Student: The target is holo-[acyl-carrier-protein] synthase from the Terrabacteria group.

Target sequence: MKGIGIDIIEIGRIKDAVNNYGEKFLRRVYSPTEIKYCTRQKAYRIPELAVRFAAKEAYSKAMGTGIKGFGRSNRGLEWQDIEIVNNQDGKPHLSFQGKILDNVQVSLSHSRDYAVASVYVES

Starting nanobody, numbered sequentially along the chain: QVKLEESGGGLVQAGGSLRLSCAASERSFKPYFAAWFRQAPGAEREFVAVIVWPVGRGYYADSVKGRFTISRDNAKVTVYLQMNNLKREDTAVYFCAVSPSRNASISEDDYDYWGQGTQVTVSS

This is the structural model for those sequences.
């Protein structure tokens, strides 16, 4: 194992961000593909948005690069460069700048209150 | 300030088991992550396991996966490491560490509070 990044976030924080900022928040953090995946019958699937938010933070942590904040900080990776894509079996994979990372495993889970993501980087 | 106290270390034969404990001094302290690291003689300190405290899910270094189990007790504010099928290469000083931050990695720098360490020695 070369590295691991783990992130936990309260699902309610993502719900609040969607409620307060809507499309502005979504377009800043998620790709159009991710937004489509996390939308069902005109409603956002908040837990799925939350685990993807956590996965992007976990990836930046595993890589030691950080991710750009919502303030005026320009340090770190761009949110849009990191994408969670699902294969035909539903298994999530991590893409960076359009390329699936074969040496990276991502795990997504959520309970009622929390979303947890882990990013495991192999040597 | 939170103090961490490890216990449960000692001498054990290869194939044996030990359970390490790490208790926090503050009952109200609720970290997001608690972890175990270890340092063998002449080596850098290395990651062993971490638990995501609110949900109880553990993650492990490859060298211990399937043999070690991390767990926690919310009421006692205590993290545990159950070590089974111990090998000579598991000999090290084991340190517990905790982080109040929402994310963590295998880096020591992610953890704000550390115990003093407890020695585990695995003999043949």
């Amino acid at each position: 194992m070369k590295g691991i990044g783990i992130d936990i976030i309260e699902i309610g924080r993502i719900k609040d961000a969607v409620n307060n900022y809507g499309e502005k928040f979504l377009r800043r953090v998620y790709s159009p593909t991710e937004i489509k995946y996390c939308t069902r019958q005109k409603a956002y699937r908040i837990p799925e948005l939350a685990v993807r938010f956590a996965a992007k933070e976990a990836y930046s942590k595993a890589m030691g690069t950080g991710i750009k904040g919502f303030g005026r900080s320009n340090r770190g990776l761009e949110w849009q460069d990191i994408e969670i894509v699902n294969n035909q079996d539903g298994k999530p994979h991590l893409s960076f700048q359009g390329k699936i990372l074969d040496n990276v495993q991502v795990s997504l889970s959520h309970s009622r209150d929390y979303a947890v993501a882990s990013v495991y980087v192999e040597s | 300030q939170v103090k961490l106290e490890e216990s449960g270390g000692g001498l054990v034969q290869a194939g044996g088991s030990l359970r390490l404990s790490c208790a926090a001094s503050e009952r109200s302290f609720k970290p997001y992550f608690a972890a175990w690291f270890r340092q063998a003689p002449g080596a850098e300190r290395e990651f062993v396991a971490v638990i995501v405290w609110p949900v109880g899910r553990g993650y492990y270094a490859d060298s211990v996966k399937g043999r070690f189990t991390i767990s926690r007790d919310n009421a006692k504010v205590t993290v545990y490491l159950q070590m089974n099928n111990l090998k000579r290469e598991d000999t090290a000083v084991y340190f517990c560490a905790v982080s109040p931050s929402r994310n963590a990695s295998i880096s020591e720098d992610d953890y704000d509070y550390w115990g003093q360490g407890t020695q585990v020695t695995v003999s043949s």

Tutor: All structures and effects here come from computer predictions, and none has been confirmed by experiment.

Student: What happens when the binder's tyrosine 59 changes to arginine?

Tutor: The mutant is a much poorer predicted binder and has no reliable pose. Tyr59, in CDR2, rests against the target's Ile4, Ile6 and Ser118. A charged side chain probably suits this largely nonpolar strand surface badly. The starting design remains the template, the best so far, on which each mutant is built.

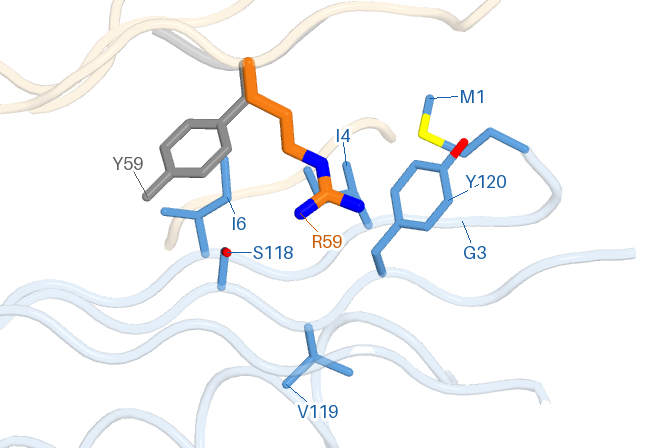
Tyrosine 59 to arginine is overlaid on the template's pose near target Ile4, Ile6 and Ser118, with the old side chain gray, the new one orange and target residues blue. In every panel, a dashed line is a polar contact in that particular model; a bond that most other predictions lack is treated as absent in the text.

Student: Suppose that substitution comes with tyrosine 32 to arginine and serine 105 to threonine?

Tutor: Again the modelled interaction gets far weaker, with no dependable placement. In the template, Tyr32 in CDR1 lies on the target's Ile8, and Ser105 in CDR3 on its Lys61. Arg59 is damaging enough alone, so this says little about the other two.

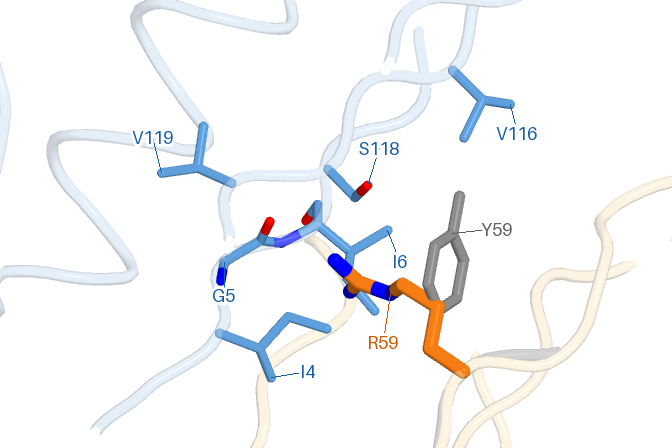
Tyrosine 59 to arginine is overlaid on the template's pose beside target Ile4, Ile6 and Ser118.

Student: How about proline 54 to threonine, arginine 102 to lysine and asparagine 103 to tyrosine?

Tutor: That gives a far poorer predicted binder, whose position is uncertain. Pro54 in CDR2 touches the target's Ile8 and Tyr114. In CDR3, Arg102 forms salt bridges with target Asp7 and Glu57, while Asn103 hydrogen-bonds to Asp7. Disturbing that polar network may be costly, but the three effects cannot be separated.

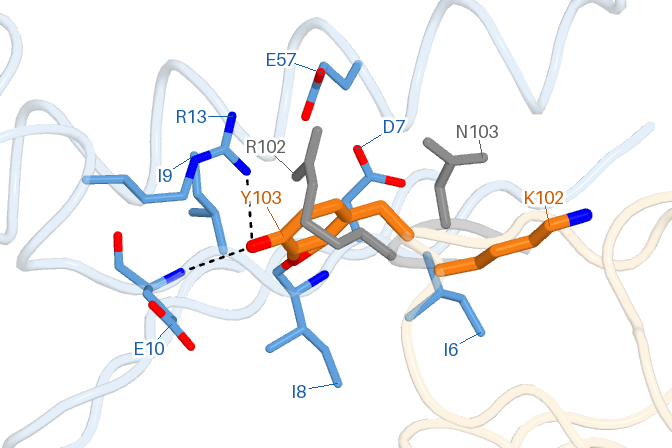
Arginine 102 to lysine and asparagine 103 to tyrosine appear with target Asp7, Ile8 and Glu57.

Student: And proline 54 to alanine, asparagine 103 to threonine and isoleucine 106 to phenylalanine?

Tutor: The modelled interaction gets stronger, and this mutant becomes the template. Ala54 keeps the contact with target Tyr114 but loses Ile8. Thr103 gives up the hydrogen bond to target Asp7, yet sits against both Asp7 and Lys61. Phe106 in CDR3 covers target Ile4, as isoleucine did, and the binder's Ser105 now reaches Ile4 too. Closer packing along CDR3 may explain the gain, though no single substitution can claim it.

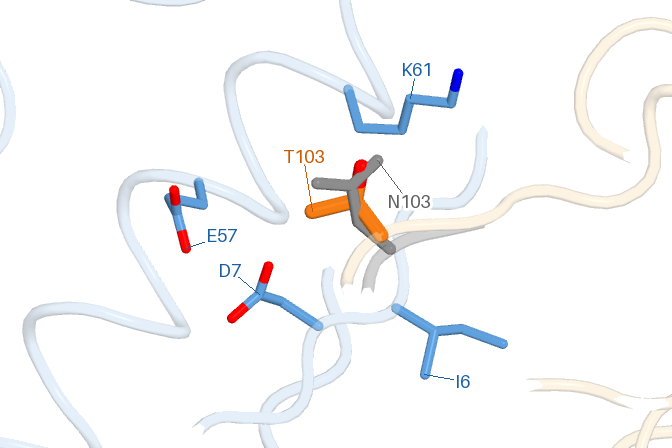
Asparagine 103 to threonine is shown with target Asp7 and Lys61.

Student: What does alanine 104 to valine do?

Tutor: It makes a better predicted binder, so Val104 joins the template. Both residues form a backbone-to-backbone hydrogen bond with the target's Ile6, so the contacts do not explain the gain. Valine favors extended backbones and might steady this stretch of CDR3 against the target's strand.

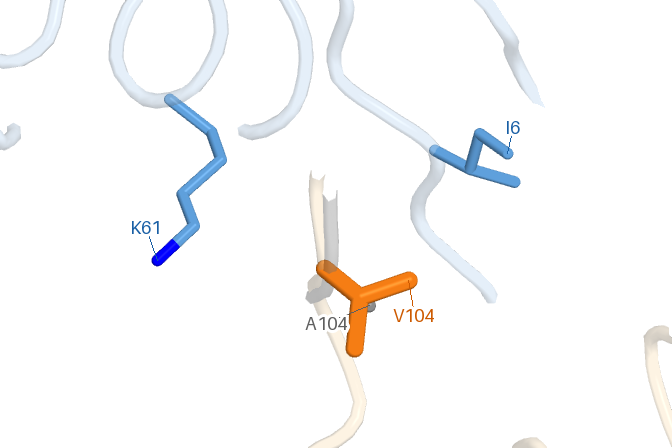
Alanine 104 to valine is shown beside target Ile6 and Lys61.

Student: What about phenylalanine 33 to methionine, arginine 57 to valine and tyrosine 59 to phenylalanine?

Tutor: The modelled interaction weakens greatly, and no convincing pose emerges. The template's Phe33, in CDR1, covers target Ile6 and Ile8. Its Tyr59 meets Ile6 and Ser118, while Arg57 in CDR2 only grazes Ser107 and Ser109. Losing the ring at 33 or the hydroxyl at 59 could matter, but neither is tested alone.

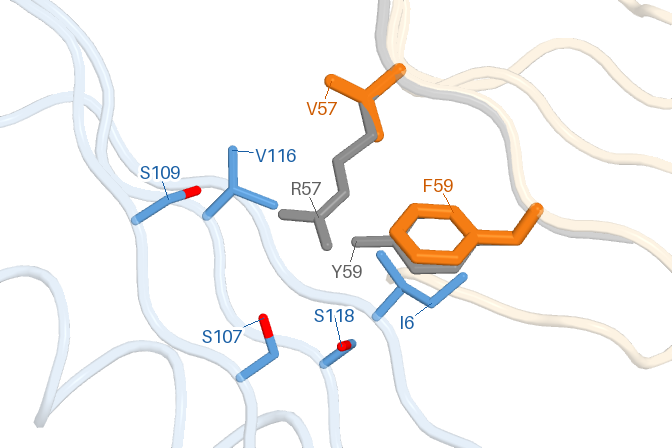
Tyrosine 59 to phenylalanine and arginine 57 to valine are overlaid on the template's pose near target Ile6, Ser109 and Ser118.

Student: What comes of aspartate 110 to tyrosine?

Tutor: A much poorer predicted binder. Asp110 in CDR3 forms a salt bridge with the target's Lys61. Tyrosine still touches that lysine but cannot balance its charge, and the binder's Ser105 loses contact with both Ile4 and Lys61. The salt bridge may therefore also hold the loop in place.

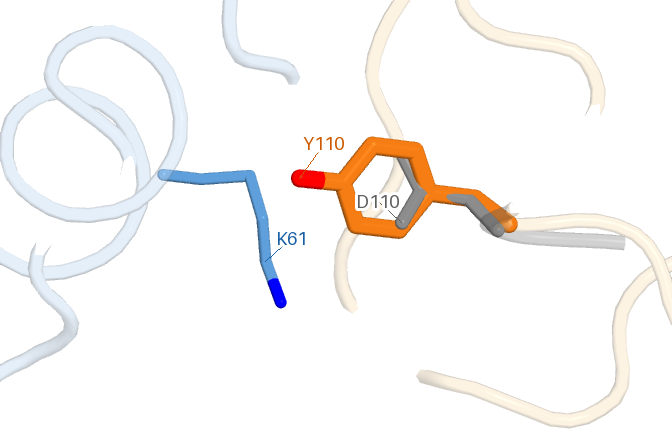
Aspartate 110 to tyrosine is shown with target Lys61.

Student: And arginine 102 to alanine?

Tutor: The modelled interaction gets far weaker. Alanine preserves the backbone pairing with target Ile8, but loses both salt bridges, a further hydrogen bond to the Ile8 backbone, and packing against Ile8 and Ile9. Removing a positive charge near the target's Arg13 apparently comes nowhere near compensating.

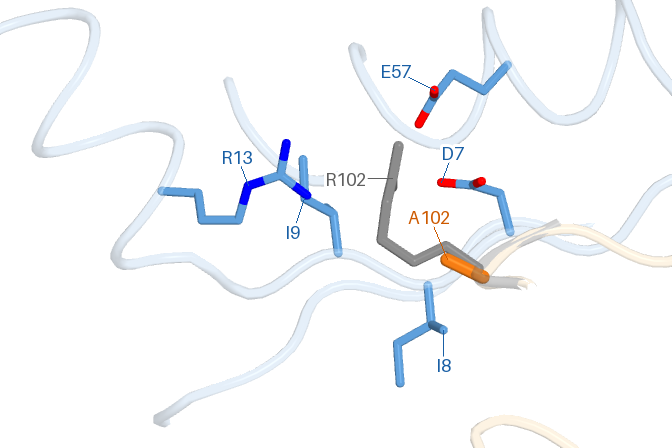
Arginine 102 to alanine appears among target Asp7, Ile8, Ile9, Arg13 and Glu57.

Student: How does serine 105 to tyrosine fare?

Tutor: This mutant is a far poorer predicted binder. Serine touches target Ile4 and Lys61, and tyrosine adds Gly3, Gly5 and Ala62. Elsewhere, the binder's Phe106 gains target Met1 and Gly3, and Tyr59 regains Ile4, but Val55 loses Val116. The bulky ring may shift the binder out of its preferred seat, so more contacts need not mean a better fit.

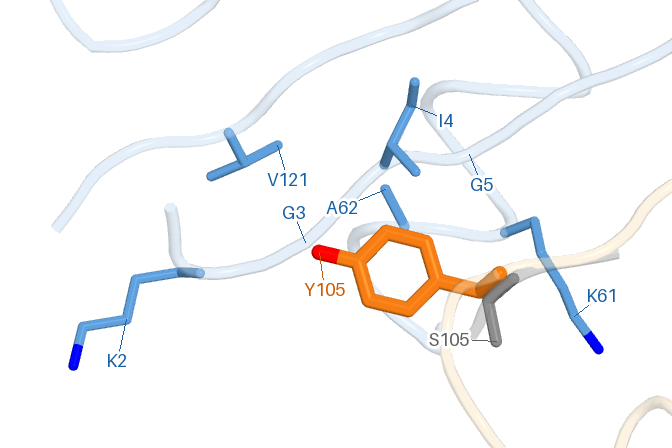
Serine 105 to tyrosine is shown with target Gly3, Ile4, Gly5, Lys61 and Ala62.

Student: Suppose we combine tyrosine 32 to glutamate, tyrosine 59 to phenylalanine and threonine 103 to arginine?

Tutor: The modelled interaction becomes much weaker, and the binder cannot be placed reliably. Glutamate replaces a ring lying on the target's hydrophobic Ile8, and Phe59 lacks tyrosine's hydroxyl. Thr103, which in this template does hydrogen-bond to target Asp7, gives way to a long positive side chain near Lys61. Any of these could contribute.

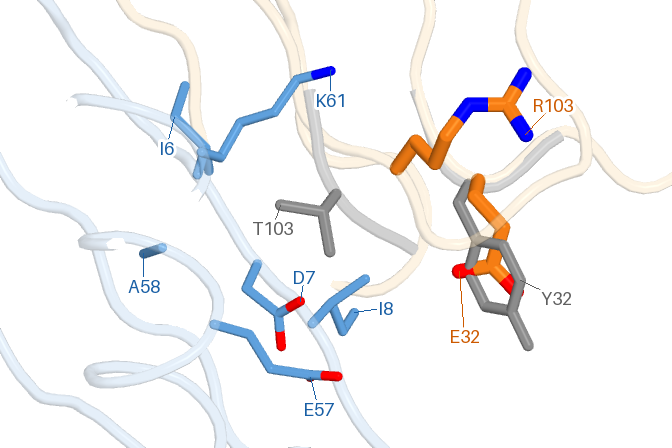
Threonine 103 to arginine and tyrosine 32 to glutamate are overlaid on the template's pose near target Asp7, Ile8 and Lys61.

Student: What about serine 105 to threonine by itself?

Tutor: The result is a better predicted binder, and Thr105 is carried into the template. Its partners are still the target's Ile4 and Lys61. One extra methyl group plausibly fills the space more snugly, where tyrosine seems too large. The earlier triple mutant containing Thr105 masked this benefit.

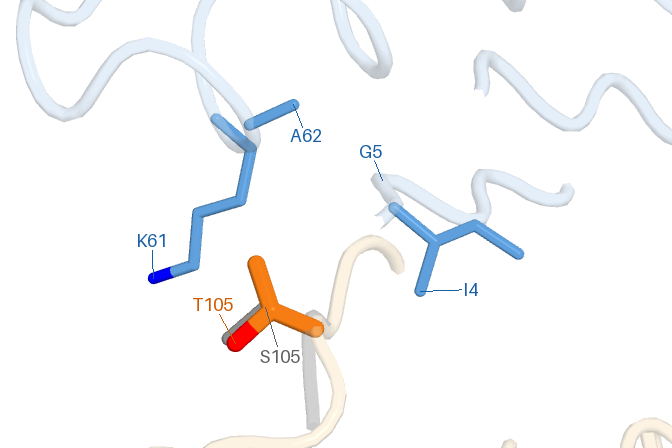
Serine 105 to threonine is shown with target Ile4 and Lys61.

Student: And valine 104 to histidine?

Tutor: The modelled interaction weakens sharply, leaving no trustworthy pose. Val104 bonds to target Ile6 through its backbone, as histidine could in principle. Since alanine and valine both fit, the larger, polar ring may obstruct the close approach that this bond needs.

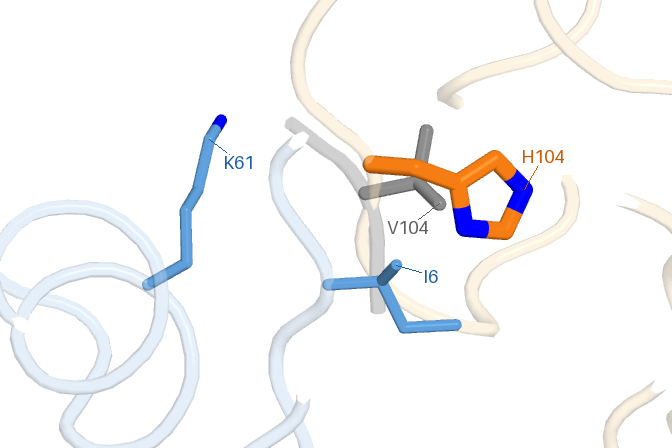
Valine 104 to histidine appears beside target Ile6 and Lys61.

Student: What happens with arginine 57 to isoleucine?

Tutor: The modelled interaction is essentially unchanged, so the template keeps arginine. Arg57 only brushes the target's Ser107 and Ser109, and isoleucine brushes Ser109, while the binder's Val55 picks up target Tyr114. This position seems peripheral, with little need for a charge.

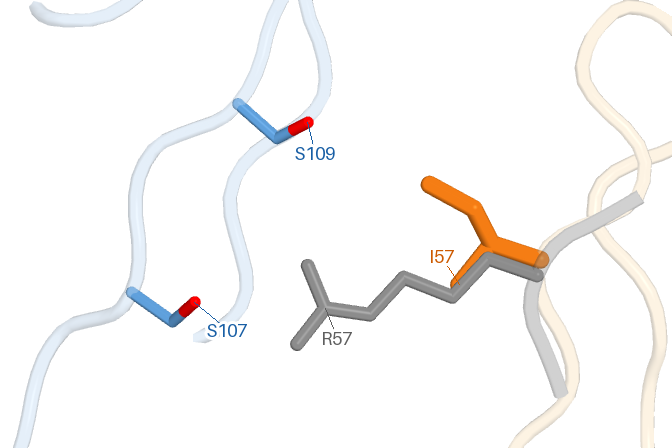
Arginine 57 to isoleucine is shown near target Ser107 and Ser109.

Student: How about phenylalanine 33 to tyrosine, arginine 102 to lysine and phenylalanine 106 to tyrosine?

Tutor: Together they make a much poorer predicted binder with no clear pose. Both phenylalanines face target isoleucines, Phe33 on Ile6 and Ile8 and Phe106 on Ile4, where added hydroxyls might lack partners. Lysine also alters the side chain that bridges target Asp7 and Glu57, so the cause is unresolved.

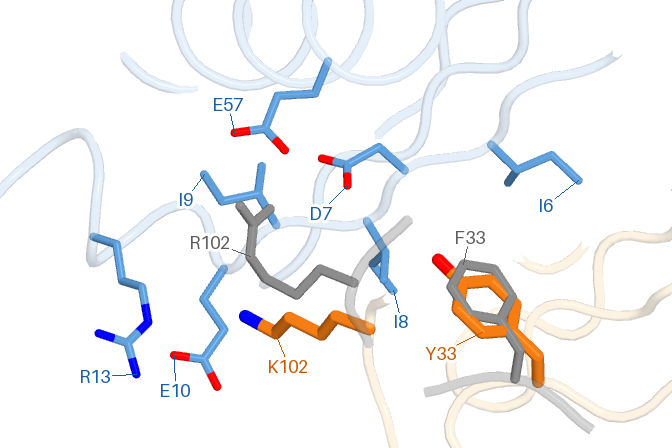
Arginine 102 to lysine and phenylalanine 33 to tyrosine appear with target Ile6, Asp7, Ile8 and Glu57.

Student: What does arginine 102 to lysine do alone?

Tutor: The modelled interaction gets far weaker. Lysine keeps the backbone pairing with target Ile8 and stays near the like-charged Arg13, but loses both salt bridges, the extra hydrogen bond and the packing on Ile8 and Ile9. Charge alone appears insufficient: arginine's broad guanidinium group can engage several partners at once. This substitution could account for the losses in both triple mutants containing it.

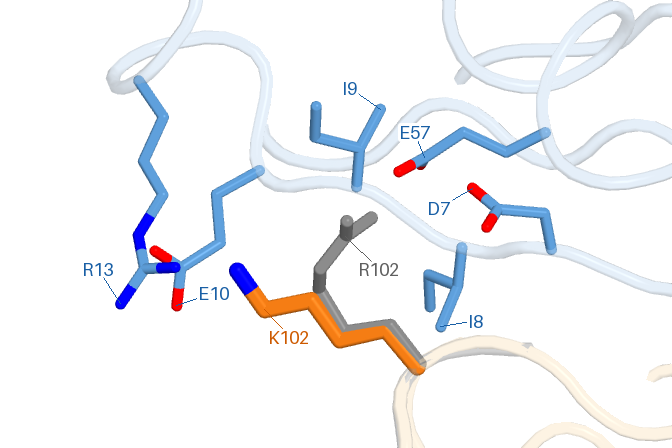
Arginine 102 to lysine is shown among target Asp7, Ile8, Ile9, Arg13 and Glu57.

Student: And aspartate 109 to serine?

Tutor: The mutant is about as good a predicted binder as the template, which stays as it is. Neither side chain at this CDR3 position makes a consistent contact with the target. Unlike the neighboring Asp110, this aspartate has no salt bridge to the target to lose.

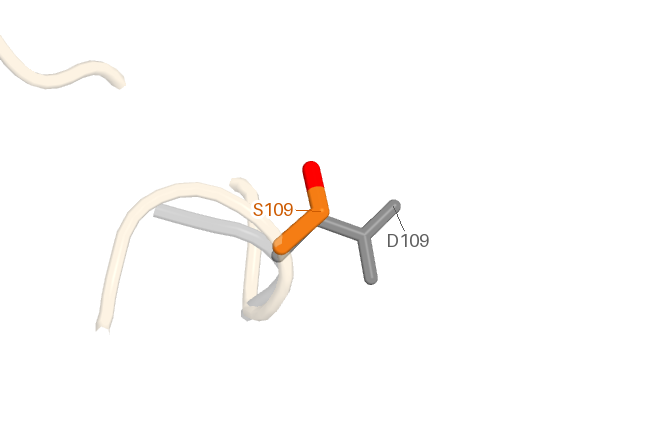
Aspartate 109 to serine is shown with no target residue close enough to be drawn.

Student: What about threonine 103 to asparagine, threonine 105 to serine and phenylalanine 106 to isoleucine?

Tutor: Restoring those starting residues makes the modelled interaction weaker. Asn103 keeps threonine's contacts with target Asp7 and Lys61, and Ile106 still touches Ile4, but Ser105 loses Ile4 and retains only Lys61. That agrees with the earlier advantage of Thr105, though the separate effects at 103 and 106 remain unknown.

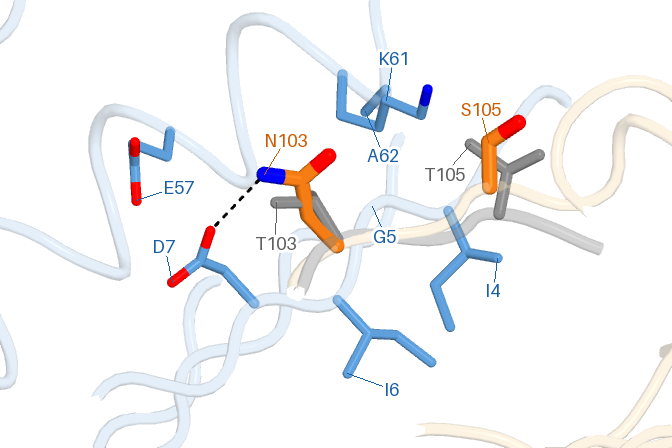
Threonine 103 to asparagine and threonine 105 to serine appear with target Ile4, Asp7 and Lys61.

Student: Which design comes out best overall?

Tutor: The template carrying Ala54, Thr103, Val104, Thr105 and Phe106. It is a far better predicted binder than the starting nanobody, and its interface is modelled with confidence.

Final sequence: QVKLEESGGGLVQAGGSLRLSCAASERSFKPYFAAWFRQAPGAEREFVAVIVWAVGRGYYADSVKGRFTISRDNAKVTVYLQMNNLKREDTAVYFCAVSPSRTVTFSEDDYDYWGQGTQVTVSS

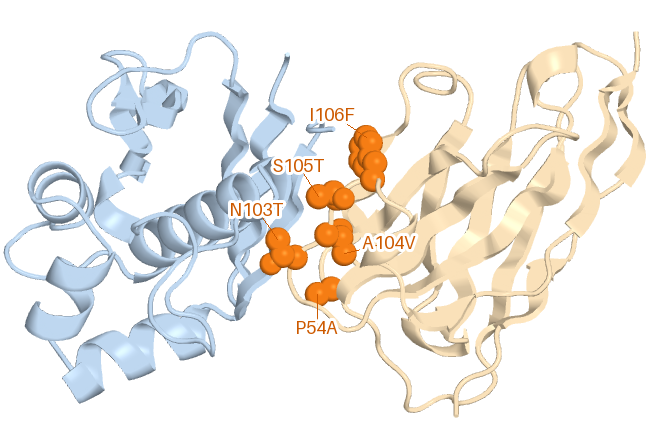
The final complex shows the target in pale blue and the binder in pale orange, with side chains that differ from the start as orange spheres.

Student: So what does this target want from a binder?

Tutor: The predictions favor a CDR3 lying along the target's strand from Ile4 to Ile9, with backbone hydrogen bonds from binder positions 102 and 104. They favor arginine specifically at 102, bridging target Asp7 and Glu57, and an acidic residue at 110 for target Lys61. Compact, branched side chains do best between them: valine at 104 and threonine at 105. Thr103 and Phe106 belong to the best combination, although neither is tested separately.

Around that loop, the best design sets aromatic rings at 32, 33 and 59 against the target's Ile6 and Ile8, with smaller nonpolar residues at 52, 54 and 55 covering Ile8, Tyr114 and Val116. Binder positions 57 and 109 look tolerant. The predictions argue against arginine at 59, bulky rings at 104 or 105, and any loss of the salt bridges from 102 and 110, even when the replacement looks as conservative as lysine for arginine.